# Side-chain replacements in a minibinder against a DUF3006 protein

## The site

A binder for this site had to cover exposed leucines while accommodating the charges around them. The target, a DUF3006 domain-containing protein from Natrialbaceae, presented a helical stretch with leucines among arginines, beside strands bearing acidic side chains.

Target sequence: MTETYTATLDRIVDGQTAVLLLEENGETVDQLDVDVTRLPPAAQHEGSVLEITVEASEPCEAEYLPEVTQSRKESAQERLDRLSTKLSDRD

Starting minibinder, 93 residues: DEYFDEVVEDFPSEKMRRALRKILYYIAKKIKERGLKDPTFEDVEKIYLEIYEEAGEGKYGLKKSDFTQFAPIFTQRELIELLYRVLKNYFNQ

Predicted structure:
Amino acid sequence: MTETYTATLDRIVDGQTAVLLLEENGETVDQLDVDVTRLPPAAQHEGSVLEITVEASEPCEAEYLPEVTQSRKESAQERLDRLSTKLSDRD
Amino acid sequence: DEYFDEVVEDFPSEKMRRALRKILYYIAKKIKERGLKDPTFEDVEKIYLEIYEEAGEGKYGLKKSDFTQFAPIFTQRELIELLYRVLKNYFNQ
Repeated sequence: MTETYTATLDRIVDGQTAVLLLEENGETVDQLDVDVTRLPPAAQHEGSVLEITVEASEPCEAEYLPEVTQSRKESAQERLDRLSTKLSDRD
Repeated sequence: DEYFDEVVEDFPSEKMRRALRKILYYIAKKIKERGLKDPTFEDVEKIYLEIYEEAGEGKYGLKKSDFTQFAPIFTQRELIELLYRVLKNYFNQ
């Protein structure tokens, strides 16, 4: 039985372990820790978004999603910019 | 705190707003307890990570899932940046 999740690389521990947060319907539902070298080289950084295939609770495939990664980075920056404007307007 | 309430209203989920409000509160509390008059990004980052780990031990009425729910919106570093901007402004009032 295989399941496919969108995942975000949350952090890399000791330069070796990628902490992946698995998502379902836009919500984080689980965590997987994998050897960072098992991921596509382009995705071996914090903030990368991947499609992770899991079989019997074991990750078996990982696909980097560069357009989703960039879109989320842009959306996050937009929220931070709105916050900066809101804080400036409180004076 | 009314200041934190206004900031968290940008988020549509009540679960997210509740969690963010608590995270801000406890970071601000630790900043005050440590006498940090002008908190740096690094100060906020260290305290954030302490609270995250302590939530795994059941402290603050928080769970680690309260922090990781933001992953679809913010990386951990981006979330800490948000917290830093809010807290820096709060302590410079």

All structures and outcomes below came from computational prediction, not from experiment.

In the starting design, binder helix 1 formed salt bridges with target Arg79, Arg82 and Arg90. Helix 4 lay against target Leu21 and Glu23, and the following loop and helix 5 covered target Leu80, Leu83 and Leu87.

## Helices 1, 4 and 5

The mutant combining p.Thr68Phe, p.Leu82Tyr and p.Asn89Val left predicted affinity essentially unchanged from the start. In helix 4, Phe68 retained threonine's contact with target Leu21 and backbone hydrogen bond to Thr28, adding packing against target Thr28 and Gln31. Both helix 5 replacements kept their leucine partners. The extra packing brought no net benefit, and the starting design was retained.

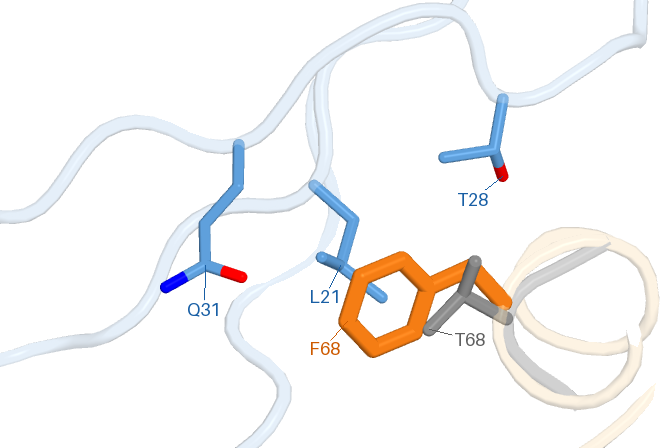
Replacement p.Thr68Phe beside target Leu21, Thr28 and Gln31, with the old side chain gray, the new one orange and target residues blue. Each close-up shows one of several predicted models, with close polar atoms joined by dashes; the discussion ignores those that don't recur across predictions.

Replacement p.Ala71Tyr was computed to be strongly unfavorable. Ala71 of helix 4 had rested against target Leu21, and the mutant could not be placed reliably on the target. A phenol ring was probably too large for a space that suited a methyl group.

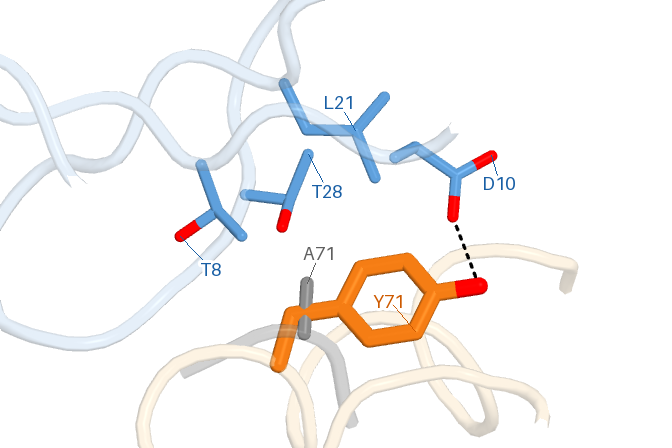
Replacement p.Ala71Tyr with target Thr8, Asp10, Leu21 and Thr28.

With p.Glu6Tyr, predicted binding stayed about the same. This helix 1 position exchanged a backbone hydrogen bond to target Lys86 and a salt bridge with Arg90 for packing against both. An aromatic ring against long basic side chains may have compensated for the lost charge pair.

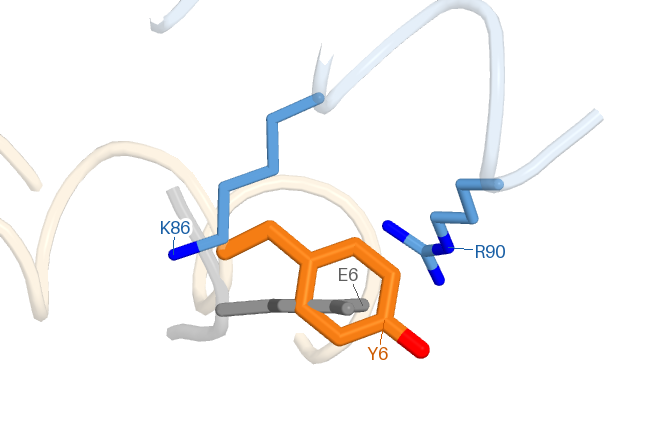
Replacement p.Glu6Tyr with target Lys86 and Arg90.

Together, p.Asp10Glu, p.Met16Gln and p.Glu42Asp were computed to be neutral. The longer acid at binder position 10 kept its salt bridge to target Arg82 but traded its bonds to Arg79 for a salt bridge with Lys86. Binder positions 16 and 42, in helices 2 and 3, had no persistent target contact before or after.

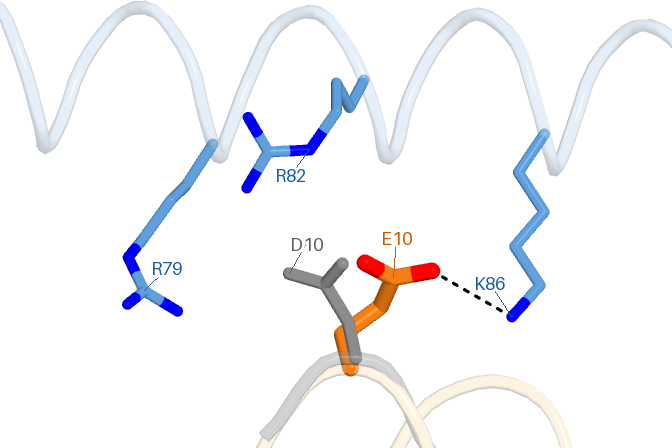
Replacement p.Asp10Glu with target Arg79, Arg82 and Lys86.

The mutant carrying p.Ala71Tyr, p.Phe74Val and p.Leu82Gln greatly underperformed in silico, yielding no dependable binding orientation. Binder loop residue Phe74 had covered target Ala76, Arg79 and Leu80, while binder Leu82 had met target Leu80 and Leu83. Reducing this nonpolar surface may have hurt, but p.Ala71Tyr alone had already caused a large loss.

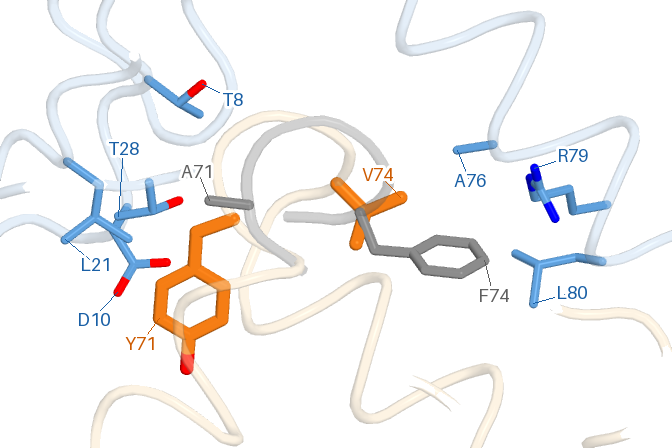
Replacements p.Phe74Val and p.Ala71Tyr laid onto the earlier pose, with target residues including Leu21, Ala76, Arg79 and Leu80.

Replacement p.Glu6Asp made no appreciable difference to predicted affinity. The shorter acid preserved the salt bridge with target Arg90 and the backbone hydrogen bond to Lys86, suggesting latitude in side-chain length.

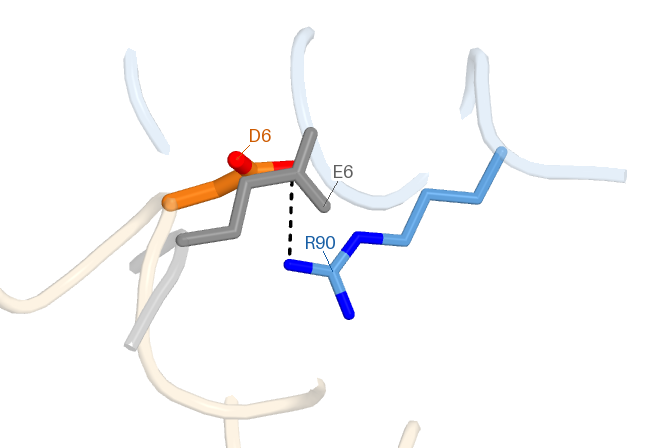
Replacement p.Glu6Asp with target Arg90.

The p.Leu82Phe mutant performed in silico much like the starting design, still the best design so far. Phenylalanine lay against target Leu80 and Leu83, as leucine and tyrosine had. This helix 5 position apparently had room for a ring without profiting from one.

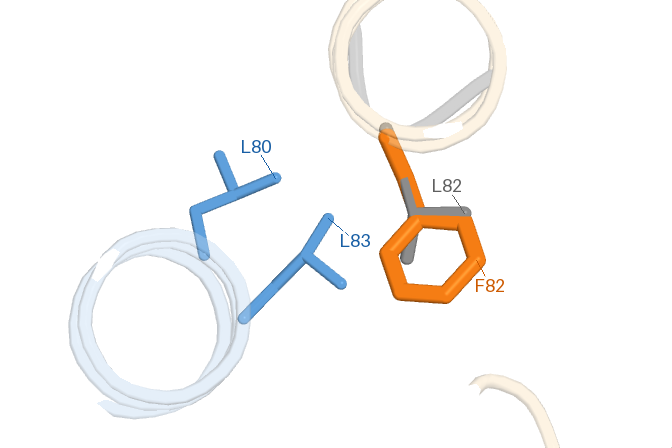
Replacement p.Leu82Phe with target Leu80 and Leu83.

## The amino terminus and the junction of helices 4 and 5

With p.Asp1Ser, predicted affinity increased, and this mutant became the best design so far. Neither terminal residue contacted the target consistently. Elsewhere, binder Asp10 gained packing against target Leu83, binder Phe11 met target Arg79, and binder Gln76 formed a backbone hydrogen bond to target Asp10, while binder Val86 lost target Leu83. Any benefit from removing the charge thus seemed indirect.

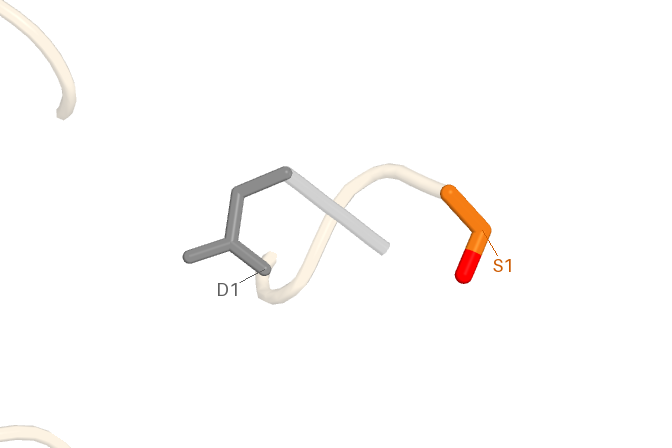
Replacement p.Asp1Ser, with the old binder laid onto the new pose and no target residue close enough to draw.

On this Ser1 background, p.Pro72Leu, p.Arg77Ser and p.Glu81Ala made predicted binding much weaker. Leu72 still met target Glu23, but Ser77 only grazed target Glu46, formerly arginine's salt-bridge partner, and Ala81 no longer reached target Leu80. Binder Ala71, Ile73 and Gln76 also lost contacts. The whole junction may have loosened, although no single replacement could be blamed.

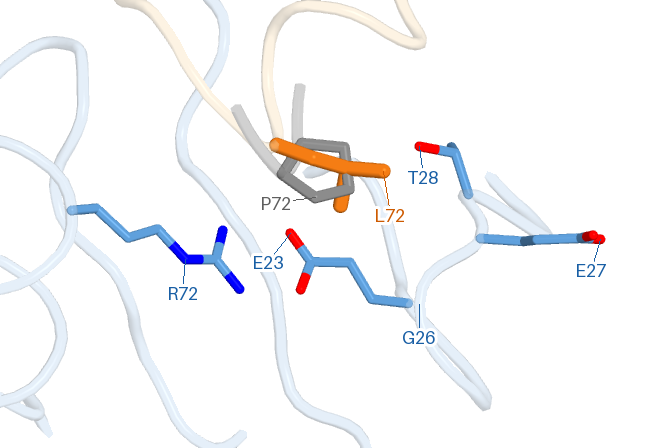
Replacement p.Pro72Leu with target Glu23, Gly26, Glu27, Thr28 and Arg72.

Replacement p.Thr75Ile was computed to be unfavorable. In the loop, Thr75 had lightly brushed target Thr8, Leu9, Asp10 and Gly47. The mutant docked differently, with Ile75 against target Ala76 and Leu80, so the loss may have reflected the altered orientation more than isoleucine's local fit.

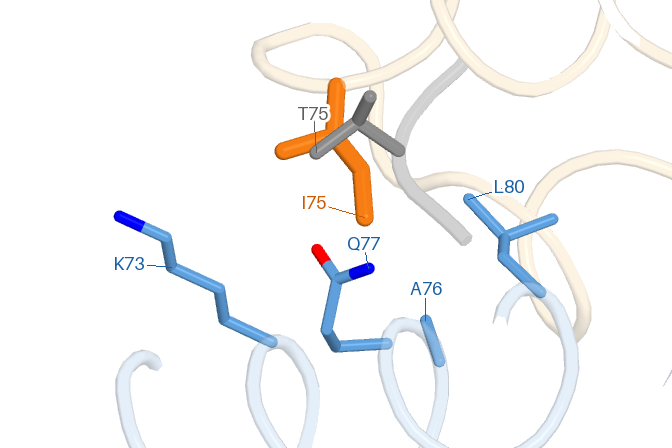
Replacement p.Thr75Ile, with the old binder laid onto the new pose, near target Lys73, Ala76, Gln77 and Leu80.

## The periphery of the interface

Predicted affinity decreased with p.Lys88Leu. Neither side chain at this helix 5 position engaged the target steadily. Nearby, binder Arg85 lost its salt bridge to target Asp81 and exchanged a hydrogen bond to the Leu80 backbone for packing, while binder Phe74 lost contact with that leucine. These indirect changes may have accounted for the decrease.

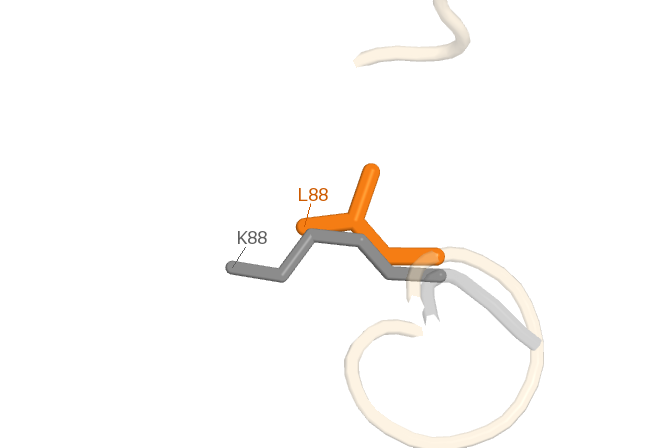
Replacement p.Lys88Leu, with no target residue close enough to draw.

The p.Lys63Pro mutant underperformed the best design so far in silico. This loop position had no lasting target contact in either form, so contacts did not explain the result. Proline might have constrained the backbone leading into helix 4.

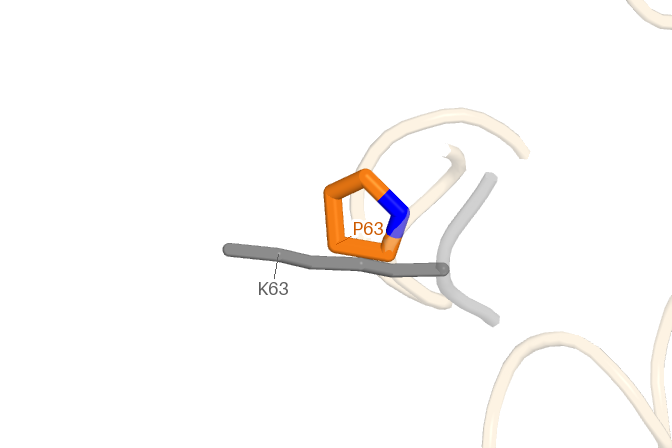
Replacement p.Lys63Pro, with no target residue near enough to show.

## The interface loop and surrounding helices

Combining p.Arg77Tyr, p.Leu82Glu and p.Val86Leu in helix 5 decreased predicted affinity sharply, and no reliable complex emerged. Arg77 had paired with target Glu46, Leu82 had covered target Leu80 and Leu83, and Val86 had touched target Leu87. Losing the salt bridge and setting a carboxylate against leucines were plausible causes, though neither was tested alone.

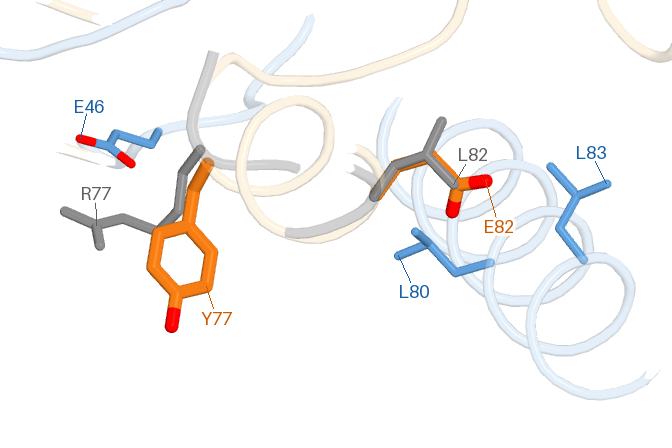
Replacements p.Leu82Glu and p.Arg77Tyr laid onto the earlier pose, with target Glu46, Leu80 and Leu83.

For p.Ala71Tyr with p.Phe74Arg and p.Glu81Pro, predicted binding was far weaker, and the binder's placement was uncertain. Besides repeating the tyrosine facing target Leu21, this mutant put a positive charge where Phe74 had met target Arg79, and a proline in helix 5 where Glu81 had met target Leu80. Each could have contributed.

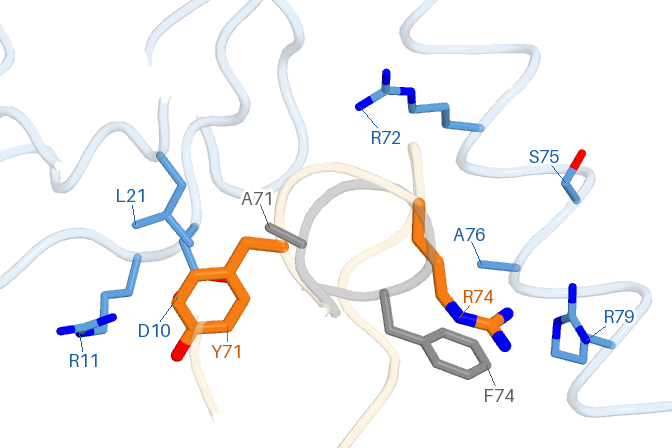
Replacements p.Ala71Tyr and p.Phe74Arg laid onto the earlier pose, with target residues including Leu21, Ala76 and Arg79.

The mutant bearing p.Glu2Arg, p.Pro39Phe and p.Thr75Ile outperformed the best design so far in silico and took its place. Unlike Glu2, Arg2 in helix 1 lay against target Arg90, despite their like charges. Loop position 39 remained without steady contact. Where threonine had made glancing contact, Ile75 now packed against target Asp10, Glu46 and Gly47. That fuller packing may have helped, but p.Thr75Ile alone had been unfavorable, so its effect apparently depended on the accompanying replacements.

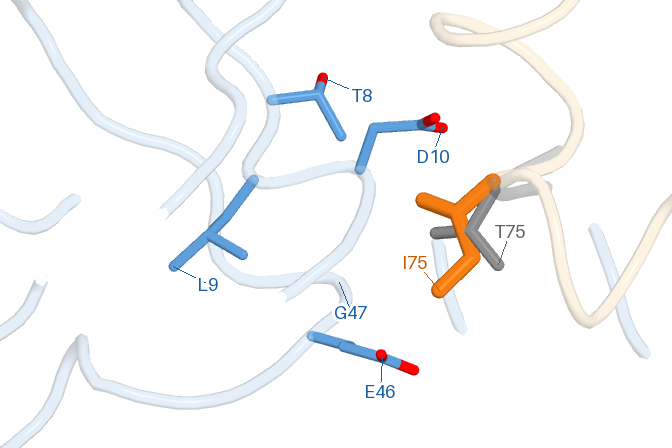
Replacement p.Thr75Ile with target Thr8, Leu9, Asp10, Glu46 and Gly47.

In that new background, p.Ile75Glu was computed to be highly unfavorable, leaving no trustworthy docking arrangement. Isoleucine had sat against target Asp10 and Glu46, whose carboxylates would probably repel another acid.

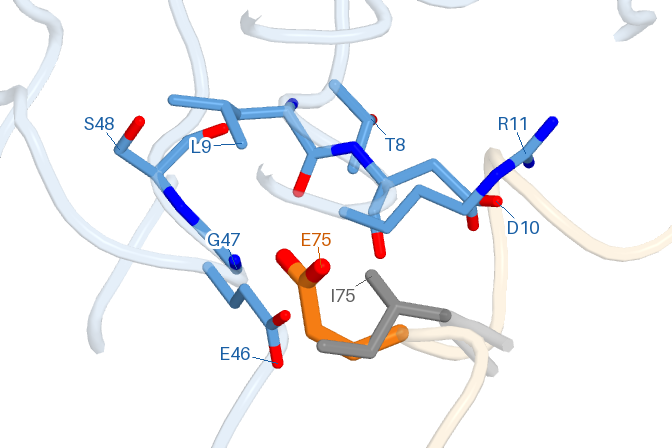
Replacement p.Ile75Glu laid onto the earlier pose, with target residues including Asp10, Glu46 and Gly47.

Predicted binding was little changed by p.Glu6Trp, p.Gln76Val and p.Glu78Asp, which were not carried forward. Trp6 gave up the salt bridge with target Arg90 but extended its packing to target Leu83 and Leu87. In helix 5, Val76 kept the backbone hydrogen bond to target Asp10 and added packing against it and Arg11, while position 78 still only skimmed the target. Gains and losses may have cancelled.

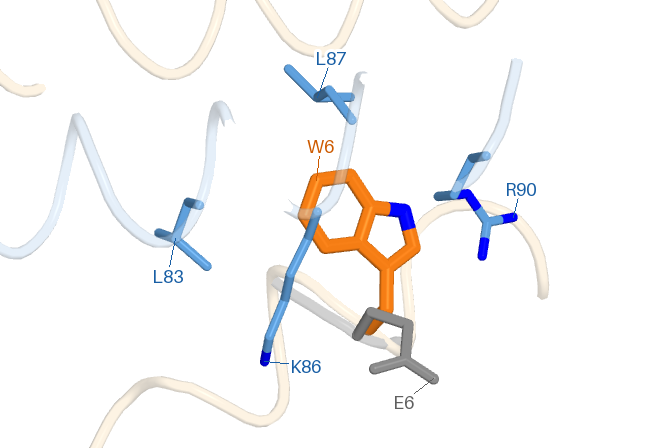
Replacement p.Glu6Trp with target Leu83, Lys86, Leu87 and Arg90.

With p.Arg2Ser, p.Gln69Ser and p.Ala71Gly, predicted affinity decreased greatly, and the complex could not be modelled with confidence. Arg2 had contacted target Arg90, Gln69 had grazed target Thr28, and Ala71 had met target Leu21. Glycine may have removed useful packing and destabilized helix 4, but its effect was not isolated.

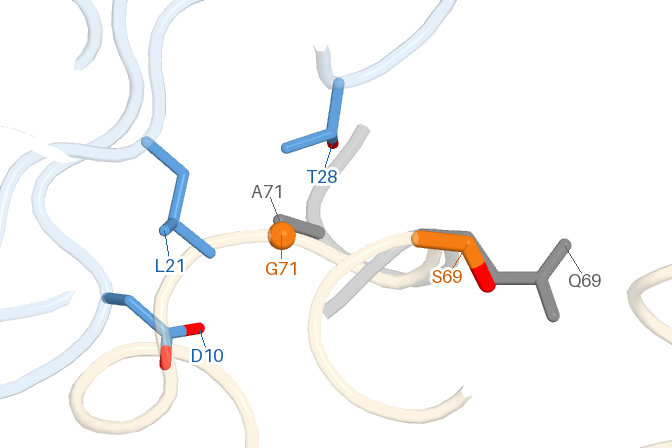
Replacements p.Ala71Gly and p.Gln69Ser laid onto the earlier pose, with target Asp10, Leu21 and Thr28.

## The whole interface

The best design overall carried p.Asp1Ser, p.Glu2Arg, p.Pro39Phe and p.Thr75Ile. Its predicted binding was far stronger than that of the starting design, and its interface was modelled with confidence.

Final sequence: SRYFDEVVEDFPSEKMRRALRKILYYIAKKIKERGLKDFTFEDVEKIYLEIYEEAGEGKYGLKKSDFTQFAPIFIQRELIELLYRVLKNYFNQ

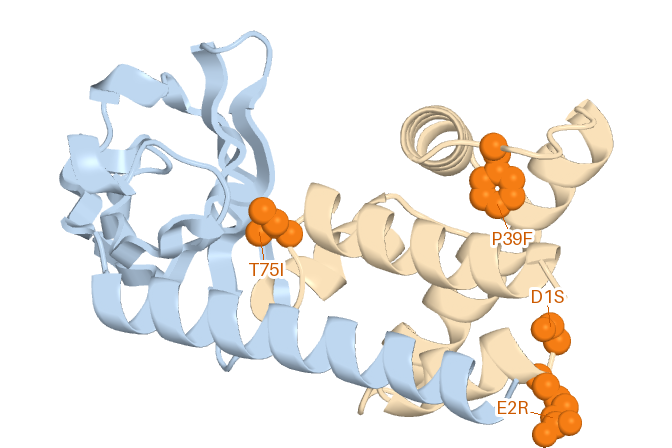
The final complex, with the target pale blue, the binder pale orange and side chains differing from the start as orange spheres.

The predictions favored nonpolar cover for the target's helical leucines, supplied by binder Tyr3, Val7, Phe74, Leu82 and Val86, with aromatic rings also tolerated at position 82. Around this core, they favored complementary charges: an acid at binder position 10 facing target Arg82, and binder Arg77 facing target Glu46, although the latter was only replaced in combinations. Binder position 6 accepted acidic or aromatic side chains.

Against the target's strands, the predictions favored a small alanine at binder position 71 and, alongside Arg2 and Phe39, isoleucine at 75. Away from direct contact, they favored binder Ser1 and keeping Lys63 and Lys88. The clearest features to avoid were a bulky ring at binder position 71 and an acid at 75. Combined replacements also cautioned, less decisively, against glycine at 71, losing Phe74, or placing glutamine or glutamate at 82.